Researcher: The target is elongation factor Ts from Methylacidiphilum infernorum, possibly just one domain: MANSLSVHLVKELREKTGAAIMDCKKALEVSKGDIDEAEKWLRQQGIAKAKKKSERLTPEGVIASYIHAGDKIGVLVEVNCETDFVARTPTFKELAKEVAIQIAAASPRFLSKEDIPKEVLDEERQKIIESLKGQNKEDLDKVVQEKLEKFIVDSCLLEQPFVKDQSITVRDLICQRIAQIGENIVVRRFVRFQLGEEIEN

The starting design is a 93-residue minibinder: HITIEEYFIAVLISGEEEIVQEGIDVAIRVLENAPEKPDAFDSVLAYLRRLRRQHERGEPLDDETFRRLSILIDLVINDYGPALEGTFQAVIQ

Predicted structure:
Amino acid sequence: MANSLSVHLVKELREKTGAAIMDCKKALEVSKGDIDEAEKWLRQQGIAKAKKKSERLTPEGVIASYIHAGDKIGVLVEVNCETDFVARTPTFKELAKEVAIQIAAASPRFLSKEDIPKEVLDEERQKIIESLKGQNKEDLDKVVQEKLEKFIVDSCLLEQPFVKDQSITVRDLICQRIAQIGENIVVRRFVRFQLGEEIEN
Amino acid sequence: HITIEEYFIAVLISGEEEIVQEGIDVAIRVLENAPEKPDAFDSVLAYLRRLRRQHERGEPLDDETFRRLSILIDLVINDYGPALEGTFQAVIQ
């Protein structure tokens, strides 16, 4: 039964990837039934779809909270989407919770690399240069750039490796959810409290 | 003995509006008869009932509306499918 086989392949791909039914159908058509090629195609298309949707307004969403075991770290995060329906779904709420847990675990200072003030980047570059003083000077600019990139990855929520699956970034996770849900999703802001941390004036 | 997931996959990939419209009717009946009704069901039911009324007026399902419908059904199956399985079996019997 050809329709039964097609349903089975779509189901298998959907269970493996979390992609929407019609996206799985398209991927299997393009990949002539090859699950591995279909999965690869879905990853590429998910990035394109997320980019196209990234300019849509996101007036809905949730505030998610997370208090880490031991009650020393607390997070609030605002995650936005386009419709009230999506905001109420477990899929969207779980994304918001995963982002809150990420913030607790990885302590980002900024949302994205574009949010880092130039002054902060310049200060970090200077710290790196000073830390390399008196060392091998060969390829110094390359080492400085590598260490600066590590600072960016560690400090920016969207650039961090996702703690639950370190093969992807938080940005990749959000893009996958945008593709799955069909709505733009934005992490708007967050706060992280750690007991005893210094308070800014 | 088709599951709710398999049924709606078949509906959505069929490419036939009459099959999709039957799927809309099944979806409405499943959500209406669910033993527990999360708040999200109100919005889904309102949308599905609007599409059913459009069909009753002879208005065809355009491609953009189908795309939105497919994603909405996909989310309902993903988030609520296991809880709806028993209701679904009763509805299609």

Where do they meet?

Modeller: Binder helix 1 lies against target Val7, Lys11 and Ile21, helix 3 meets target Phe85 and Arg88, and helix 4 spans both patches. All structures and binding effects here are computed predictions, not measurements.

Researcher: In the binder, Ile9 touches target Val7, Val10, Lys11 and Ile21, and Ser70 grazes target Met22. Binder Asp74 salt-bridges target Arg14 and hydrogen-bonds to target Ile21's backbone. True or false: Ile9Tyr, Ser70Val and Asp74Glu together would boost affinity.

Modeller: False; predicted affinity falls sharply, and no reliable bound arrangement emerges. The larger side chains may crowd the interface, but their effects cannot be separated.

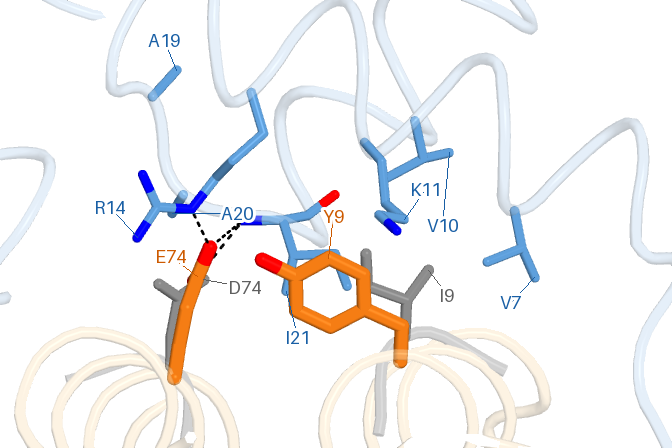
Asp74Glu and Ile9Tyr near target Val7, Arg14 and Ile21, with old side chains gray, new ones orange and target residues blue. Each close-up shows one of several predicted models, with close polar atoms joined by dashes; the description keeps to bonds found in a majority of the models.

Researcher: True or false: Ile9Leu alone, in that same patch, changes binding very little.

Modeller: False; predicted binding deteriorates greatly, again without a dependable placement. Leucine is the same size and also hydrophobic, so isoleucine's branching probably matters to the fit.

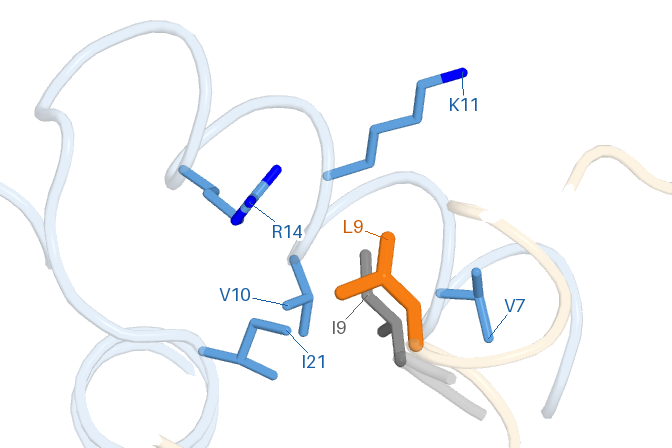
Ile9Leu near target Val7, Val10, Lys11 and Ile21.

Researcher: Binder Ile13 touches target Ser6, Val7 and Lys25, binder Ile71 brushes target Ile181 and Gly182, and binder Asp79 hydrogen-bonds to target Thr91's side chain and backbone. Could Ile13Trp, Ile71Val and Asp79His strengthen binding?

Modeller: No, they are predicted to reduce it. Tryptophan reaches target Ala2 and Val10, valine barely engages, and histidine loses the backbone bond. That loss may contribute, since aspartate is well suited to accepting such bonds.

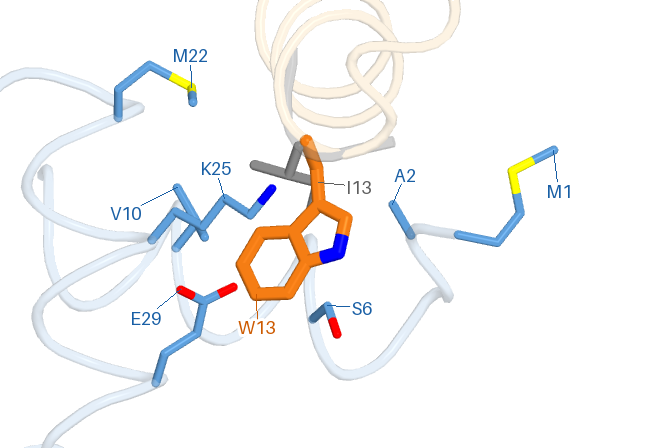
Ile13Trp near target Ala2, Ser6, Val10 and Lys25.

Researcher: Binder Tyr80 rests on target Pro90, while binder Asp74 pairs with target Arg14. True or false: Asp74Val with Tyr80Ile would boost affinity.

Modeller: False; computed affinity drops steeply, leaving no trustworthy contacts to read. Removing both polar bonding and a ring against proline may be too costly.

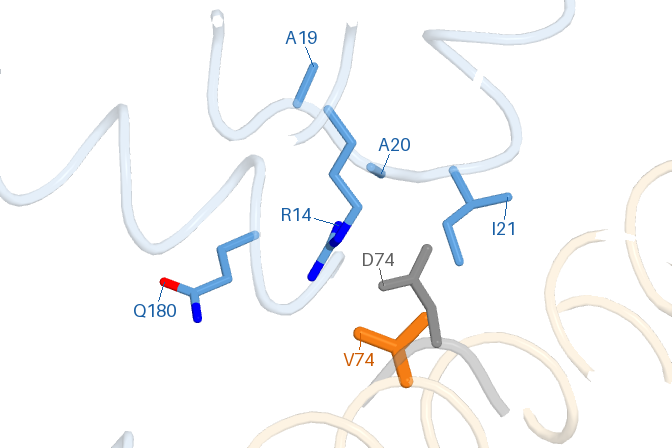
Asp74Val near target Arg14, Ala20 and Ile21.

Researcher: Binder Ala10 just reaches target Val7. True or false: Ala10Leu, with Tyr80Leu at that proline contact, changes binding very little.

Modeller: False; modelled binding deteriorates. Binder Leu10 packs against target Val7, but binder Leu80 loses target Pro90. Tyrosine's flat ring may suit proline better, though neither replacement is isolated here.

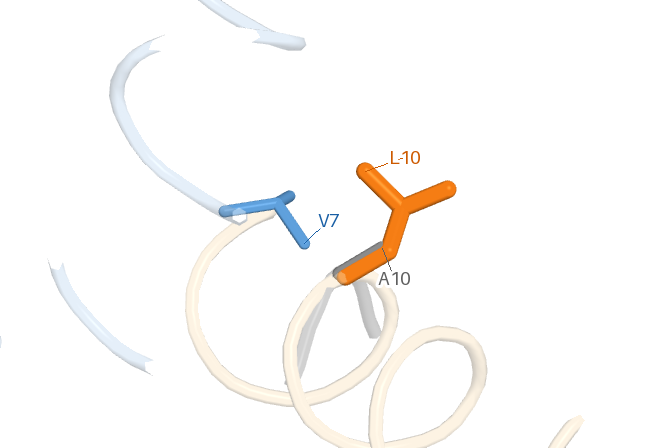
Ala10Leu beside target Val7.

Researcher: Binder Leu12 leans on target Ile21. Could Leu12Phe strengthen binding?

Modeller: No, predicted binding stays level. Phenylalanine keeps that contact, suggesting either hydrophobic side chain serves.

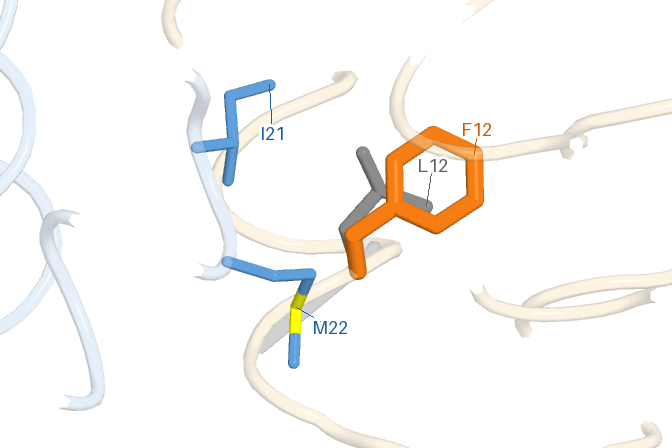
Leu12Phe near target Ile21 and Met22.

Researcher: Binder Glu18, in helix 2, has no lasting target contact. True or false: Glu18Asp would boost affinity.

Modeller: False; expected affinity stays level. Aspartate also makes no steady contact and keeps the charge, so there is probably little to gain.

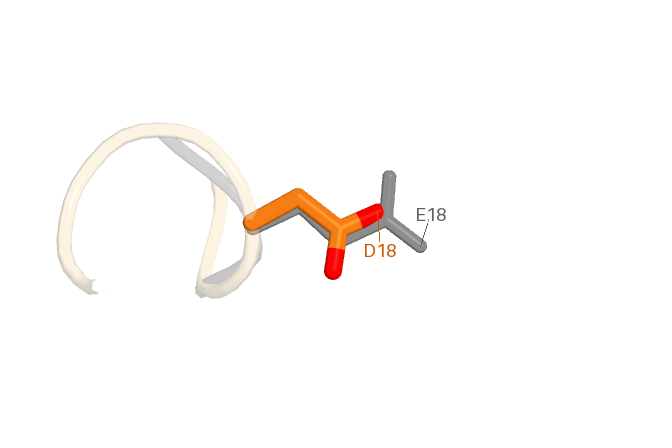
Glu18Asp, with no target residue close enough to draw.

Researcher: Binder Val76, in helix 4, touches target Phe85. True or false: Val76Met changes binding very little.

Modeller: True, as predicted. Methionine loses the contact, but other binder residues around that ring may suffice.

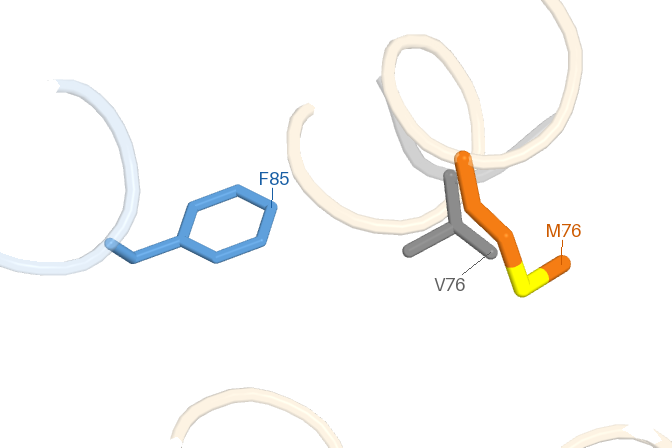
Val76Met beside target Phe85.

Researcher: Binder Asp39 lies against target Arg88. Could Asp39Gln, with Asp74Ile at the salt bridge to target Arg14, strengthen binding?

Modeller: No, computed binding weakens. Glutamine keeps its contact, and isoleucine touches target Arg14 and Ile21 without the former polar bonds, a plausible cause.

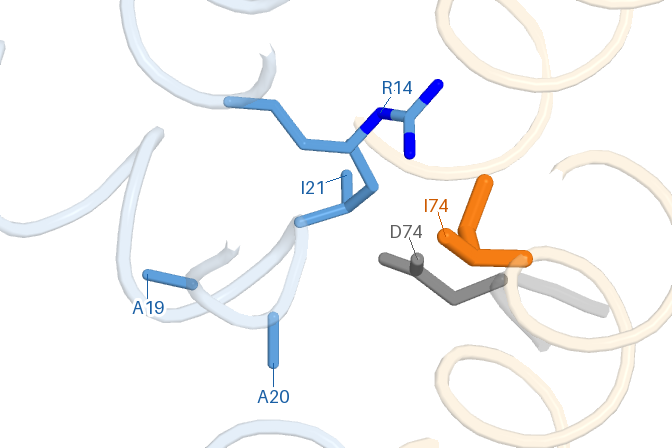
Asp74Ile near target Arg14, Ala20 and Ile21.

Researcher: Binder His1 has no stable target contact, and binder Ile77 skims target Arg14 and Ile21. True or false: His1Gly with Ile77Leu would boost affinity.

Modeller: False; predicted affinity stays level, probably because both positions remain peripheral. The start is still the best design so far.

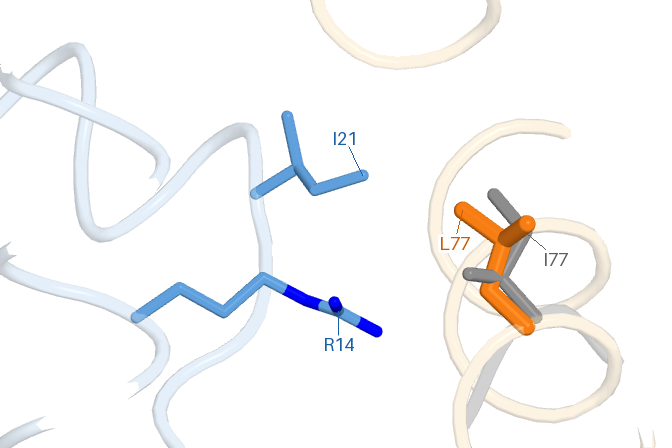
Ile77Leu near target Arg14 and Ile21.

Researcher: Binder Asp39, Leu72 and Asp74 meet target Arg88, Phe85 and Arg14, respectively. True or false: combining Asp39Glu, Leu72His and Asp74Ser changes binding very little.

Modeller: False; predicted binding improves, and all three are carried forward. Binder Glu39 adds a backbone hydrogen bond to target Arg88, and histidine stays against target Phe85. Serine gives up the salt bridge but keeps the bond to target Ile21's backbone. Elsewhere, binder Arg68 gains a salt bridge with target Glu82. The new polar contacts may outweigh those lost, though no single replacement can take credit.

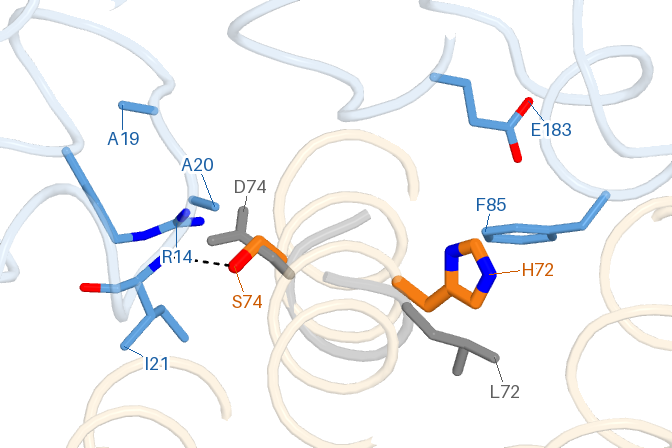
Asp74Ser and Leu72His near target Arg14, Ile21 and Phe85.

Researcher: Binder Ile71 now sits against target Ile181 and Gly182, while binder Ile77 still skims target Arg14 and Ile21. Could Ile71Asn with Ile77Leu strengthen binding?

Modeller: Yes, predicted binding rises greatly, making this variant the best design so far. Both new residues touch the target only lightly, although binder Ser74 gains a backbone hydrogen bond to target Arg14 and binder Leu75 reaches target Thr89. Helix 4 may settle better, but the contacts hardly explain so large a gain.

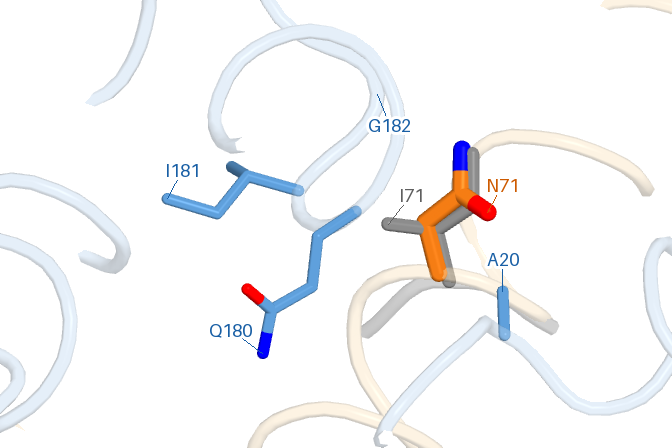
Ile71Asn near target Ala20, Ile181 and Gly182.

Researcher: Binder Leu75 nestles among target Phe85, Thr89, Thr91 and Ile181. True or false: Leu75Ile would boost affinity.

Modeller: False; modelled affinity stays level. Isoleucine keeps all but the target Thr91 contact, apparently filling the space comparably.

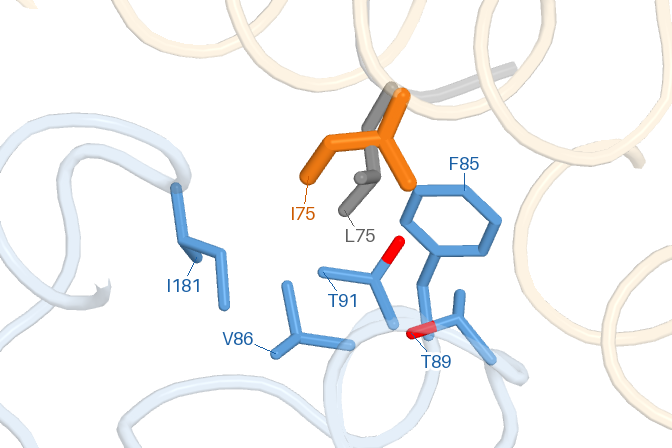
Leu75Ile near target Phe85, Thr89, Thr91 and Ile181.

Researcher: Binder Asn78 hydrogen-bonds to target Arg14 and the backbone of target Gly18. True or false: compared with the best design so far, Asn78Asp changes binding very little.

Modeller: False; computed binding deteriorates. Aspartate salt-bridges target Arg14 but loses target Gly18, and binder Arg68 loses its bridge to target Glu82. A negative charge may sit poorly beside that backbone despite the nearby arginine.

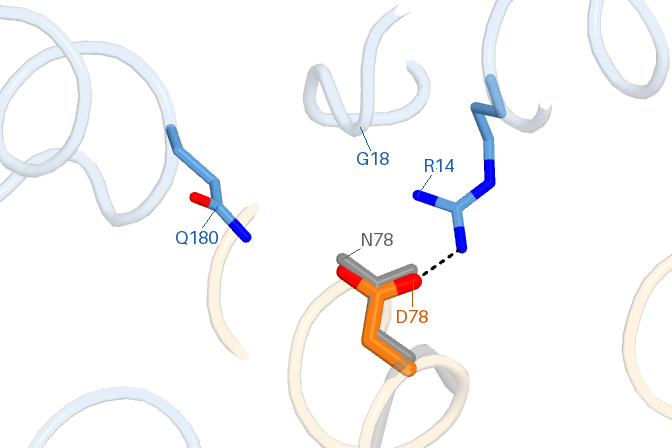
Asn78Asp near target Arg14 and Gly18.

Researcher: Binder Ala10, Glu39 and His72 now touch target Met1, Arg88 and Phe85, respectively. Could Ala10Leu, Glu39Asn and His72Phe strengthen binding?

Modeller: No, predicted binding stays level. Leucine meets target Asn3 and Val7, asparagine keeps the backbone bond to target Arg88, and phenylalanine touches target Thr83 and Phe85. Preserving the main contacts may explain the tie.

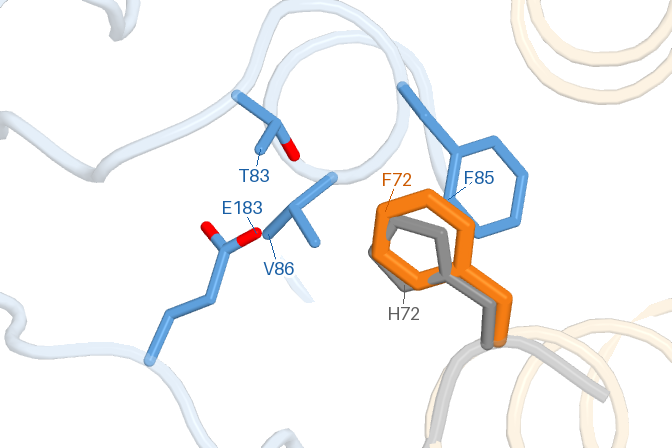
His72Phe near target Thr83 and Phe85.

Researcher: Binder Ala10 touches target Met1, and binder Ile13 meets target Ala2, Ser6, Val7 and Lys25. True or false: Ala10Glu with Ile13Val would boost affinity.

Modeller: False; expected affinity holds steady. Glutamate grazes target Val7 and valine keeps only target Lys25, suggesting this edge tolerates looser packing.

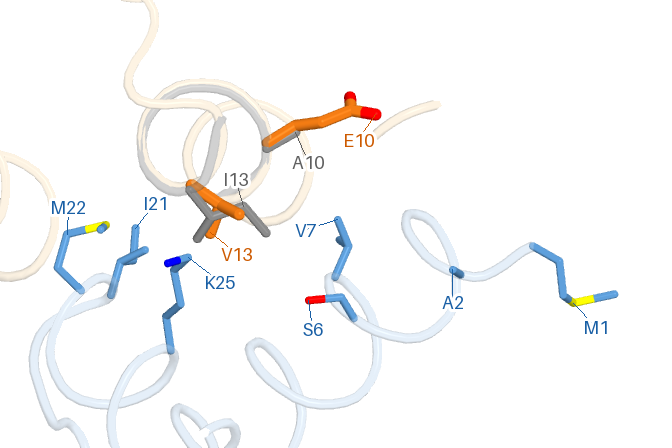
Ile13Val and Ala10Glu near target Met1, Val7 and Lys25.

Researcher: True or false: Asn78Tyr, replacing the residue bonded to target Arg14 and Gly18, changes binding very little.

Modeller: False, narrowly; predicted binding improves slightly, and the replacement is kept. Tyrosine trades those hydrogen bonds for packing against target Gly18. Glycine leaves its backbone accessible, which may suit a flat, uncharged ring.

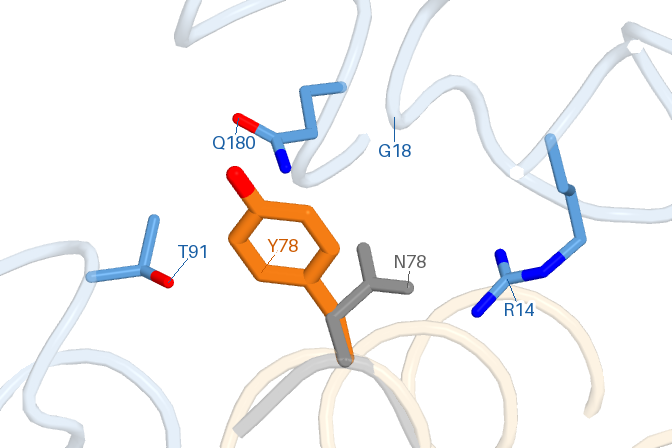
Asn78Tyr near target Arg14, Gly18 and Thr91.

Researcher: Binder Arg68 salt-bridges target Glu82 but lies near the positive target Arg56. Could Arg68Lys strengthen binding?

Modeller: No, computed binding stays level. Lysine merely brushes target Thr83, so the lost attraction and relieved repulsion may cancel.

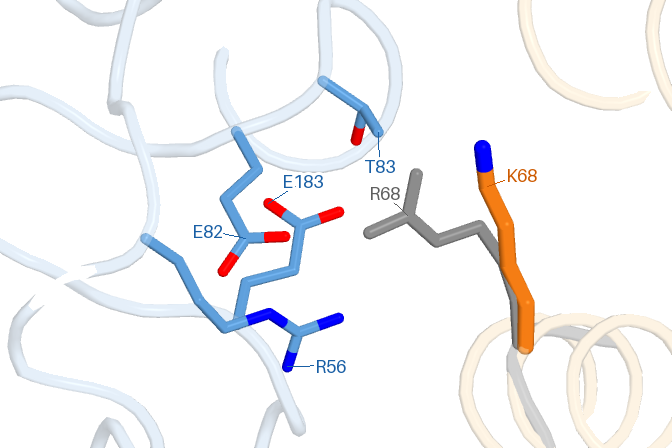
Arg68Lys near target Arg56, Glu82 and Thr83.

Researcher: Which variant ranks best overall?

Modeller: The one carrying Asp39Glu, Ile71Asn, Leu72His, Asp74Ser, Ile77Leu and Asn78Tyr. Its interface is confidently modelled, and it is predicted to bind far better than the start: HITIEEYFIAVLISGEEEIVQEGIDVAIRVLENAPEKPEAFDSVLAYLRRLRRQHERGEPLDDETFRRLSNHISLVLYDYGPALEGTFQAVIQ

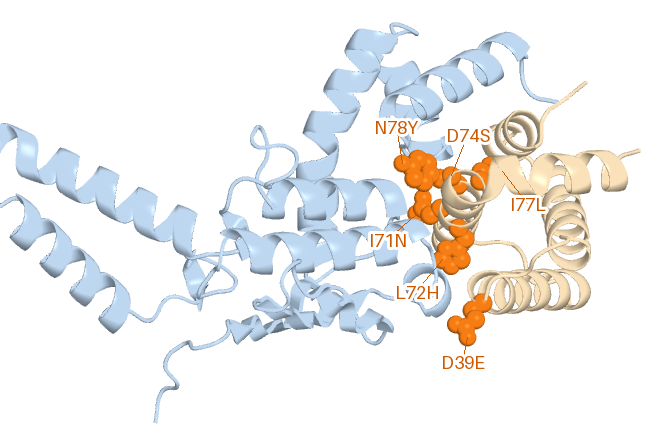
The whole final complex, with the target pale blue, the binder pale orange and side chains that differ from the start as orange spheres.

Researcher: What does this target want from a binder?

Modeller: The predictions favor two hydrophobic patches edged with polar bonds. Binder Ile9 fits target Val7, Val10 and Ile21, supported by leucine or phenylalanine at binder position 12. Target Phe85 takes leucine or isoleucine at binder position 75 and accommodates histidine or phenylalanine at 72.

Along binder helix 4, they favor small, polar Ser74 by target Ile21's backbone, and Asn71 paired with Leu77, although these come from combined replacements. Tyrosine has a slight edge at binder position 78, and binder Asp79 and Tyr80 appear worth keeping against target Thr91 and Pro90.

In the binder, the predictions argue against leucine at 9 and aspartate at 78. Less certainly, because other replacements accompany them, they also disfavor tyrosine at 9, glutamate, valine or isoleucine at 74, and leucine or isoleucine at 80.